Biochemist: This site on a ricin B lectin domain-containing protein from Blattodea mixes exposed hydrophobic side chains with acidic and basic ones. How can a nanobody cover the greasy parts while accommodating the charges?

The target is MAFYIQSVDNGLYLDVRGENEAAGIDVIVYDFHGKKNQQWRYNNGMIFSKLNNLVIDVDSDNRIVMVEPSETSKQKWYFDDDFTIRNEDGLVLDVQKGSKKAGTQVIAFKKHGEPNQKFRIVPINKVK

The starting nanobody is QVQLQESGGGLVQAGGSLRLSCTTSGFTGGRDRISWFRQAPGEEREFVGAISWSGGYTDYADSVKGRFTISRDNAKNTFYLQMNSLKTEDTAVYYCARFWGSRATGLIEVWGQGTQVTVSS

Predicted starting complex, target first:
């Protein structure tokens, strides 16, 4: 199943910046366009971009970045009942400082439960 | 096997109200979300709202916030979409869906067949 990830707080979509396929590129929230850099898959606990075979990871500055899959605790994510997306280290996806601007950085942060840590799962509709 | 069935669609005048039902069967361990989506002819599918399986959290698209309410009936495995102050722009086929997943299964989705809502002016 492929899906979009949409911020509850601002309605923007998880996006690999600039459609850039390189490892180390950050993840932002951006206006919807539906291209592969806004499309995700979930497999073996990891969130893969449809743009390439890279997965959501956390760098040393707590930014959400795209890296090669390695099944580390920073790459294993859970979709919790409270609409947070939490990694195995216990940090959640967070739209930085609750900003509502397109291009805003996504980070990993300790859970506080405000809307900037809540995300909709929006499946890509494959008509019949 | 998890299954969903929507009902309650129909024709209603602008300003009116309608309640959709989503009856679910099957068990997922309580980690799924119940979501409502809609699709008008020629448009992409649009998020309407969601409720956690526990019922502890609800979320609504800005276009329906304050007019639509999602609730559940604990006794009937049924979830509802109460639609008030309907506008012609709310005309669409409405779908309920359940999403859940684990590291072993990936993210799994089940959709109902949809129910038509038509809002006349």
């Amino acid at each position: 199943m492929a899906f979009y990830i949409q911020s509850v707080d601002n309605g923007l979509y998880l996006d690999v910046r600039g459609e850039n396929e390189a490892a180390g590129i950050d993840v932002i929230v951006y206006d919807f366009h539906g291209k592969k850099n806004q499309q995700w898959r979930y497999n073996n606990g990891m969130i893969f971009s449809k743009l390439n075979n890279l997965v959501i990871d956390v760098d040393s500055d707590n930014r959400i970045v795209m890296v090669e899959p390695s099944e580390t605790s920073k790459q294993k994510w859970y979709f919790d009942d409270d609409f947070t997306i939490r990694n195995e280290d216990g940090l959640v996806l967070d739209v930085q400082k609750g900003s509502k601007k397109a291009g805003t950085q996504v980070i990993a942060f300790k859970k506080h439960g405000e809307p900037n840590q809540k995300f909709r799962i929006v499946p890509i509709n494959k008509v019949k | 096997q998890v299954q969903l069935q929507e009902s309650g669609g129909g024709l209603v005048q602008a300003g009116g109200s309608l309640r959709l039902s989503c009856t679910t069967s099957g068990f997922t361990g309580g980690r799924d979300r119940i979501s409502w989506f809609r699709q008008a002819p020629g448009e992409e599918r649009e998020f309407v709202g969601a409720i956690s399986w526990s019922g502890g959290y609800t979320d609504y698209a800005d276009s329906v916030k304050g007019r639509f309410t999602i609730s559940r009936d604990n006794a009937k495995n049924t979830f509802y979409l109460q639609m008030n102050s309907l506008k012609t722009e709310d005309t669409a086929v409405y779908y309920c869906a359940r999403f859940w997943g684990s590291r072993a299964t990936g993210l799994i989705e089940v959709w109902g067949q949809g129910t038509q809502v038509t809002v006349s002016s």

Structural biologist: Every structure and binding outcome here comes from a predictive model, not from measurement. Numbering is sequential along each chain, without an antibody scheme. All mutations are in the nanobody, and each mutant is compared with the parent, the best design so far.

Biochemist: What does L107→I/E109→L do in CDR3?

Structural biologist: It ranks far worse. In the parent, L107 rests against target M1, F3 and Y42, and E109 against M1. The model cannot place the mutant reliably, so there are no new contacts to explain the loss.

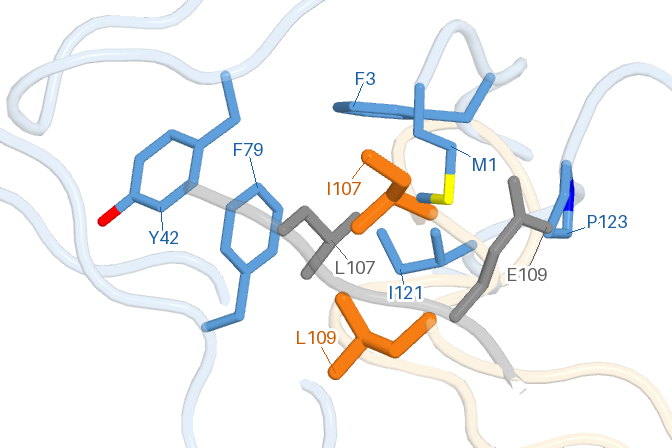
L107→I/E109→L overlaid on the parent's pose near target M1, F3 and Y42, with old side chains gray, new ones orange and target residues blue. Throughout, dashed lines are the polar contacts of just the one model drawn; only those that persist from model to model count as bonds in the text.

Biochemist: And I51→W/E109→F?

Structural biologist: This is a better predicted binder and becomes the parent. F109 keeps the contact with target M1 and adds I121 and P123, while W51 in CDR2 has no stable partner. Binder F99 also shifts from P123 to F79 and I121. Wider hydrophobic coverage may help, but neither mutation is isolated.

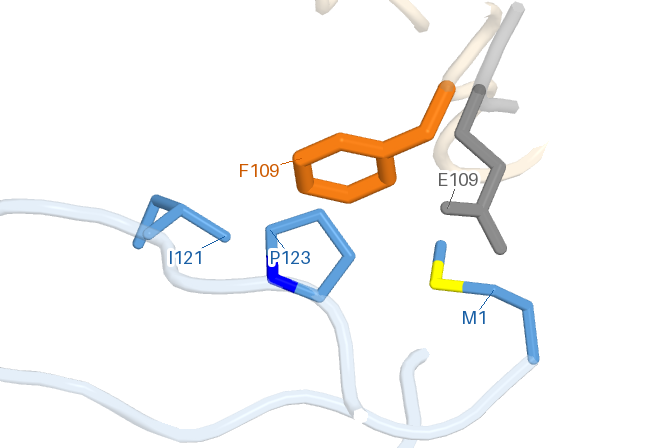
E109→F beside target M1, I121 and P123.

Biochemist: What about L107→F/F109→E?

Structural biologist: By the model, it is far less likely to bind. The parent's L107 fits against target F3, Y42 and F79, and F109 covers M1, I121 and P123. A ring at 107 might be too bulky, but without a trustworthy pose that is a guess.

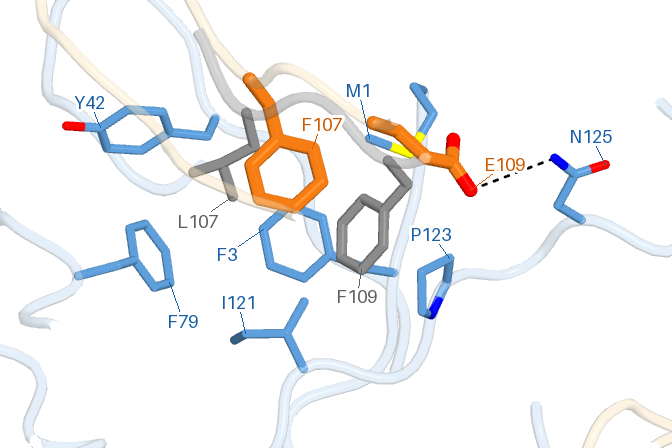
L107→F/F109→E with target M1, F3, Y42, F79, I121 and P123.

Biochemist: How does W51→I/F99→L/G101→F fare?

Structural biologist: It ranks better and is carried forward. In CDR3, G101 has no steady contact, whereas F101 reaches target F79 and I121. The smaller L99 trades F79 for P123, and the restored I51 only grazes F83. Position 101 may be a better perch for a ring, though the three mutations share the result.

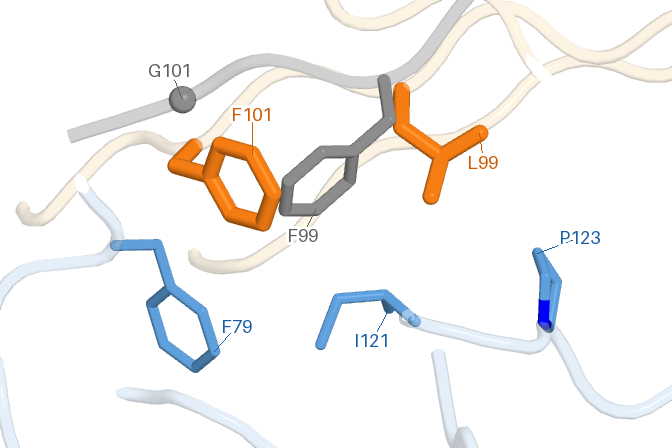
F99→L/G101→F against target F79, I121 and P123.

Biochemist: What happens with D59→K in CDR2?

Structural biologist: It makes a far poorer predicted binder. D59 lies against target V8 and F83 and forms a salt bridge with R120; the mutant has no dependable pose. Lysine presumably turns that attraction into repulsion.

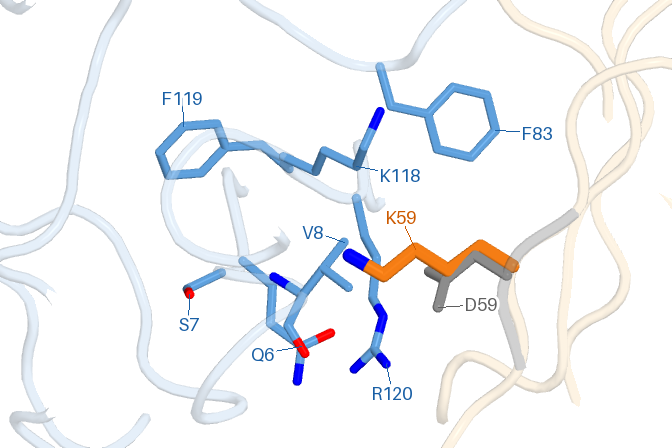
D59→K overlaid on the parent's pose near target V8, F83 and R120.

Biochemist: And R31→Y/S52→T/F101→I, across all three CDRs?

Structural biologist: That ranks far worse. Unlike R31, Y31 engages target F79, D80 and D81, and T52 adds F83. However, I101 exchanges I121 for Y42, and binder R33, W53 and R103 lose hydrogen bonds to target F119, D81 and N44, respectively. The added packing apparently fails to compensate.

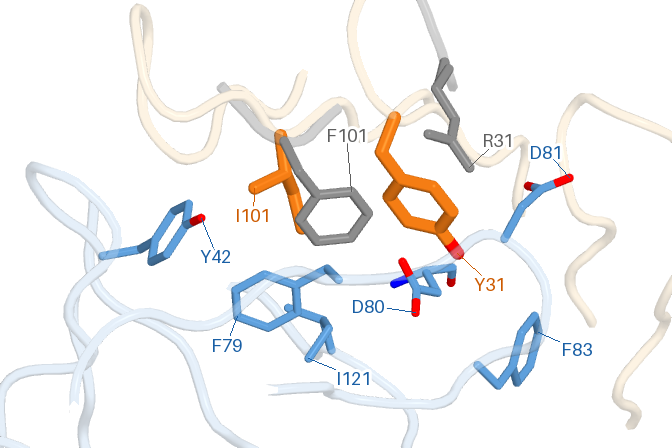
F101→I and R31→Y with target Y42, F79, D80, D81 and I121.

Biochemist: What about R103→F in CDR3?

Structural biologist: It ranks about the same, so the parent stays. Phenylalanine gives up a salt bridge with target E88 but also removes a positive charge near K76, and these effects may cancel. Packing on Y42 and Y78 persists, as does the backbone hydrogen bond with N44.

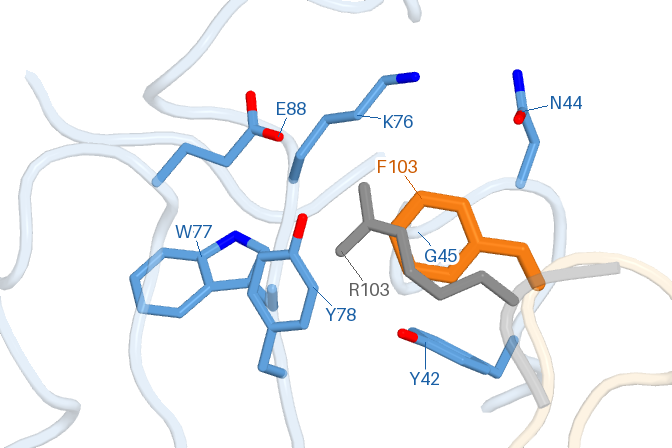
R103→F among target Y42, N44, K76, Y78 and E88.

Biochemist: How about S52→V/F101→Y/F109→I?

Structural biologist: The model finds it far less likely to bind. Y101 leaves target F79 and I121 for Y42, while I109 keeps M1 and P123. V52 adds F83, but its neighbors W53 and S54 lose their backbone hydrogen bonds to target D81. Either disturbed region could be responsible.

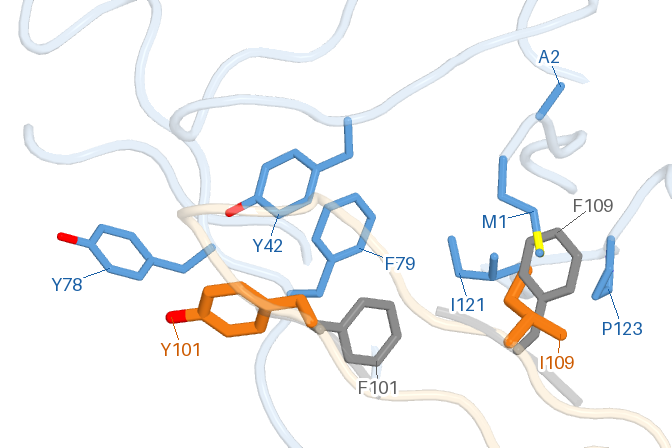
F109→I and F101→Y near target M1, Y42, F79, I121 and P123.

Biochemist: And S52→D alone?

Structural biologist: It is a poorer predicted binder. S52 sits against target D81, whereas aspartate hardly reaches it, and binder W53 and S54 lose their hydrogen bonds there. Repulsion between the carboxylates is a likely cause, despite a new salt bridge from binder R31 to D81.

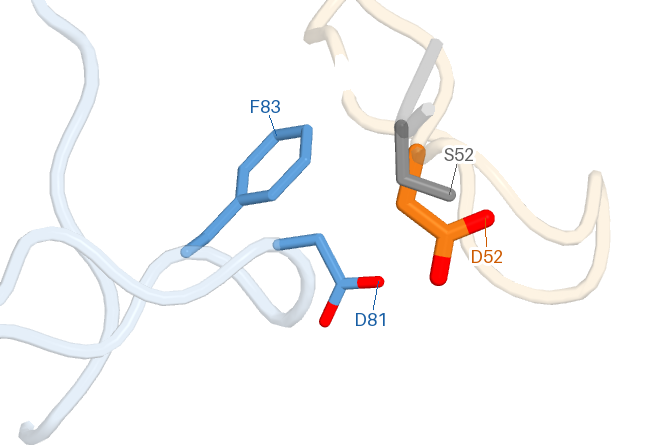
S52→D beside target D81 and F83.

Biochemist: What does R33→D/F101→I give?

Structural biologist: A mutant that ranks far worse. R33 in CDR1 lies on target F83 and hydrogen-bonds to the F119 backbone. Aspartate does neither and brings negative charge close to D81. I101 again swaps I121 for Y42, so the blame cannot be assigned.

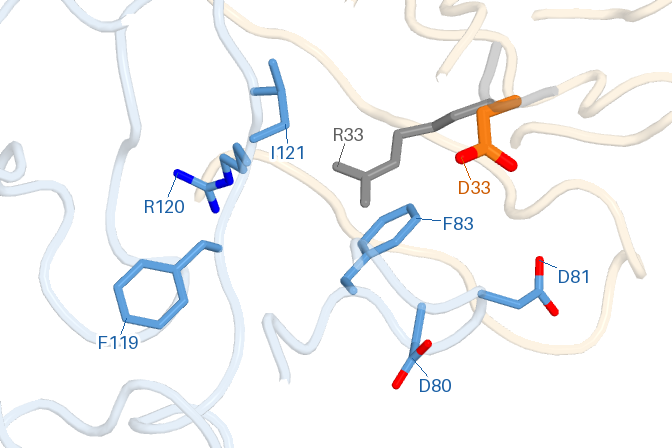
R33→D near target D80, D81, F83 and F119.

Biochemist: And R33→Y by itself?

Structural biologist: This too is a far poorer predicted binder. Tyrosine still touches target F83 but loses the bond to F119, and the CDR2 backbone bonds to D81 disappear. That suggests packing is insufficient here, and that arginine's reach and hydrogen-bond donors matter.

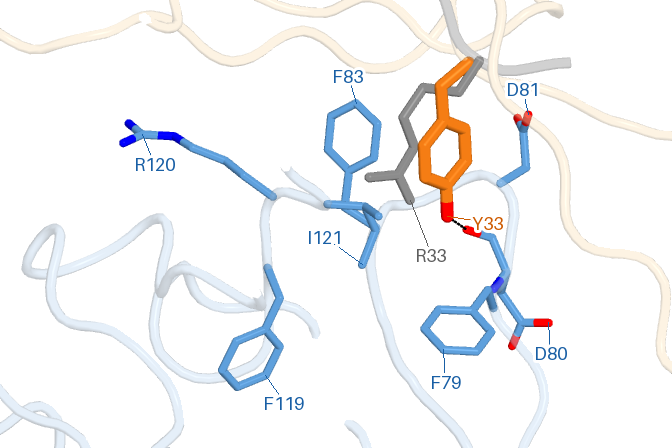
R33→Y with target D81, F83 and F119.

Biochemist: What about S52→T/D59→S/G106→R?

Structural biologist: It is far less likely to bind, by the model. S59 replaces the salt bridge to target R120 with a hydrogen bond, T52 adds F83, and R106 in CDR3 finds no lasting partner. Losing the charge pair plausibly hurts, but binder R33 also loses F119 and F101 loses I121.

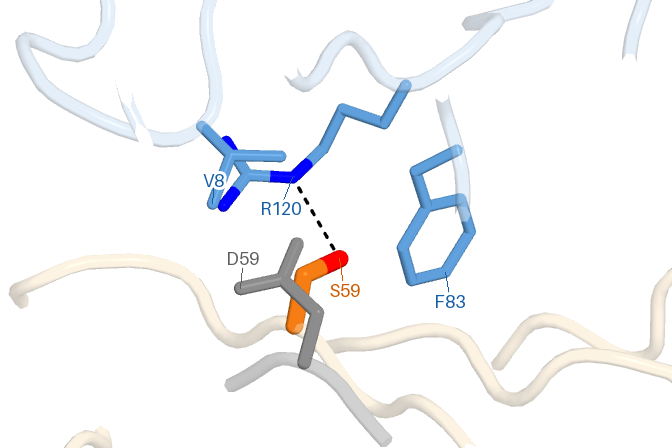
D59→S beside target V8, F83 and R120.

Biochemist: How does F109→E do alone?

Structural biologist: It ranks better and becomes the parent. Glutamate touches target M1 and P123 just as phenylalanine does, so a ring seems unnecessary in this background. Elsewhere, binder R33 gains I121 and Y57 trades K118 for D82. These shifts do not clearly explain the gain.

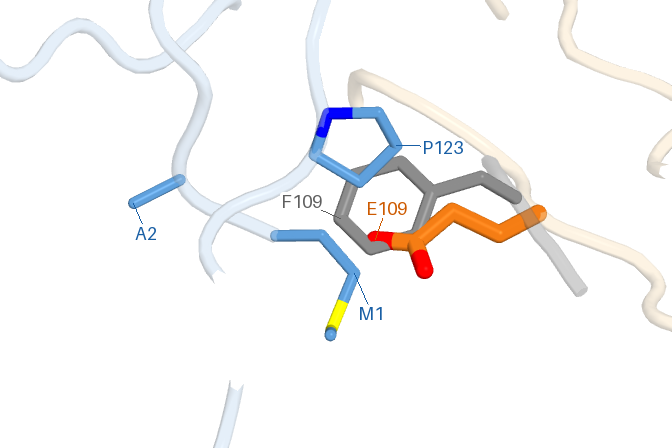
F109→E near target M1, A2 and P123.

Biochemist: What about reversing a charge with R103→D?

Structural biologist: Predicted binding is about unchanged, and the parent is kept. Aspartate removes the like-charge pairing with target K76 and hydrogen-bonds to Y42. The backbone bond with N44 survives again, which may explain why such different side chains are tolerated.

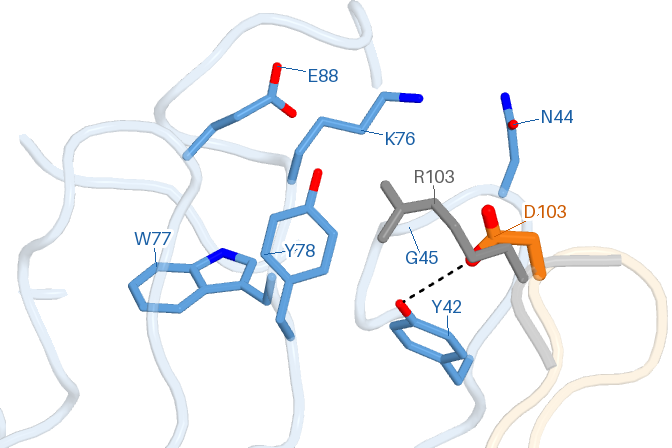
R103→D among target Y42, N44, K76 and E88.

Biochemist: And Y57→V in CDR2?

Structural biologist: It ranks roughly level and is not adopted. Tyrosine contacts target D81, D82 and F83; valine contacts D82, F83 and K118. A smaller hydrophobic side chain appears sufficient.

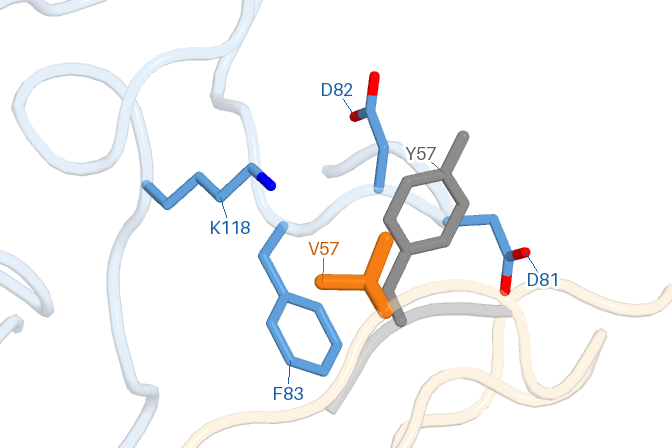
Y57→V with target D81, D82, F83 and K118.

Biochemist: What about Y57→F?

Structural biologist: The model rates it about as likely to bind, so Y57 stays. Phenylalanine drops target D81 and D82, keeps F83 and picks up K118. The hydroxyl looks dispensable, and F83 is the contact all three side chains share.

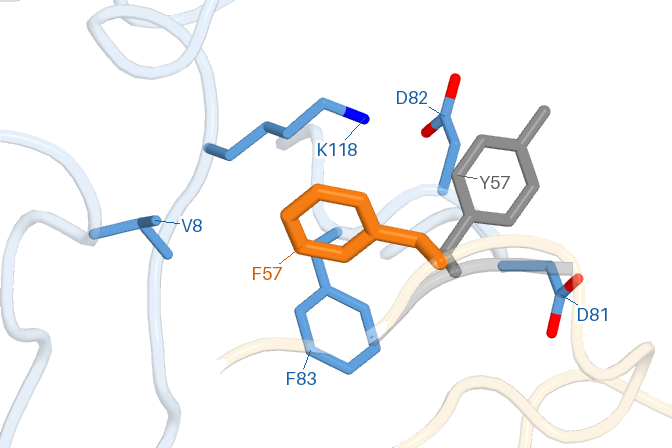
Y57→F near target D81, D82, F83 and K118.

Biochemist: And F101→Y/E109→F?

Structural biologist: That is a poorer predicted binder. In this parent, F101 touches target F3, Y42, F79 and I121. Tyrosine gains a hydrogen bond to the F79 backbone but loses F3 and I121, while F109 exchanges M1 for I121. Since E109→F undoes a favorable mutation, tyrosine cannot be singled out.

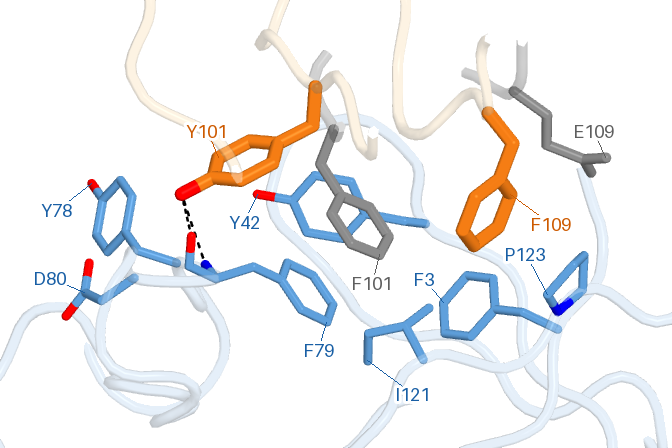
F101→Y/E109→F with target F3, Y42, F79, I121 and P123.

Biochemist: Which design is best overall?

Structural biologist: The one carrying F99→L/G101→F, with positions 51 and 109 back at their original residues. It ranks far better than the start, and its interface is confidently predicted.

Its sequence is QVQLQESGGGLVQAGGSLRLSCTTSGFTGGRDRISWFRQAPGEEREFVGAISWSGGYTDYADSVKGRFTISRDNAKNTFYLQMNSLKTEDTAVYYCARLWFSRATGLIEVWGQGTQVTVSS

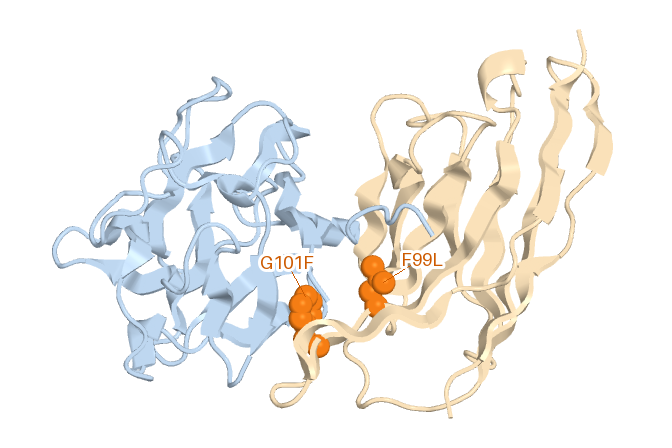
The whole complex, with the target pale blue, the binder pale orange and the F99→L/G101→F side chains as orange spheres.

Biochemist: So what does this target want from a binder?

Structural biologist: The predictions favor hydrophobic cover from CDR3: F101 on target F3, Y42, F79 and I121, L99 on P123, and L107 on F3 and I121. Framework F37 and W111 add packing around target P123. Every mutant replacing F101 or L107 ranks worse, although always alongside other mutations.

They also favor specific polar partners: an arginine at binder 33 reaching the target's F119 backbone, an aspartate at 59 pairing with R120, and a small, neutral serine at 52 beside D81, to which binder S54 hydrogen-bonds. Binder 57 accepts several side chains that cover F83, and 103 tolerates either charge or a ring while its backbone pairs with N44.

The things to avoid are a positive charge facing target R120, an acid next to D81, and trading binder R33's hydrogen bond for packing alone. Nor is more hydrophobic surface always favored: with L99 and F101 in place, glutamate at 109 ranks better than phenylalanine.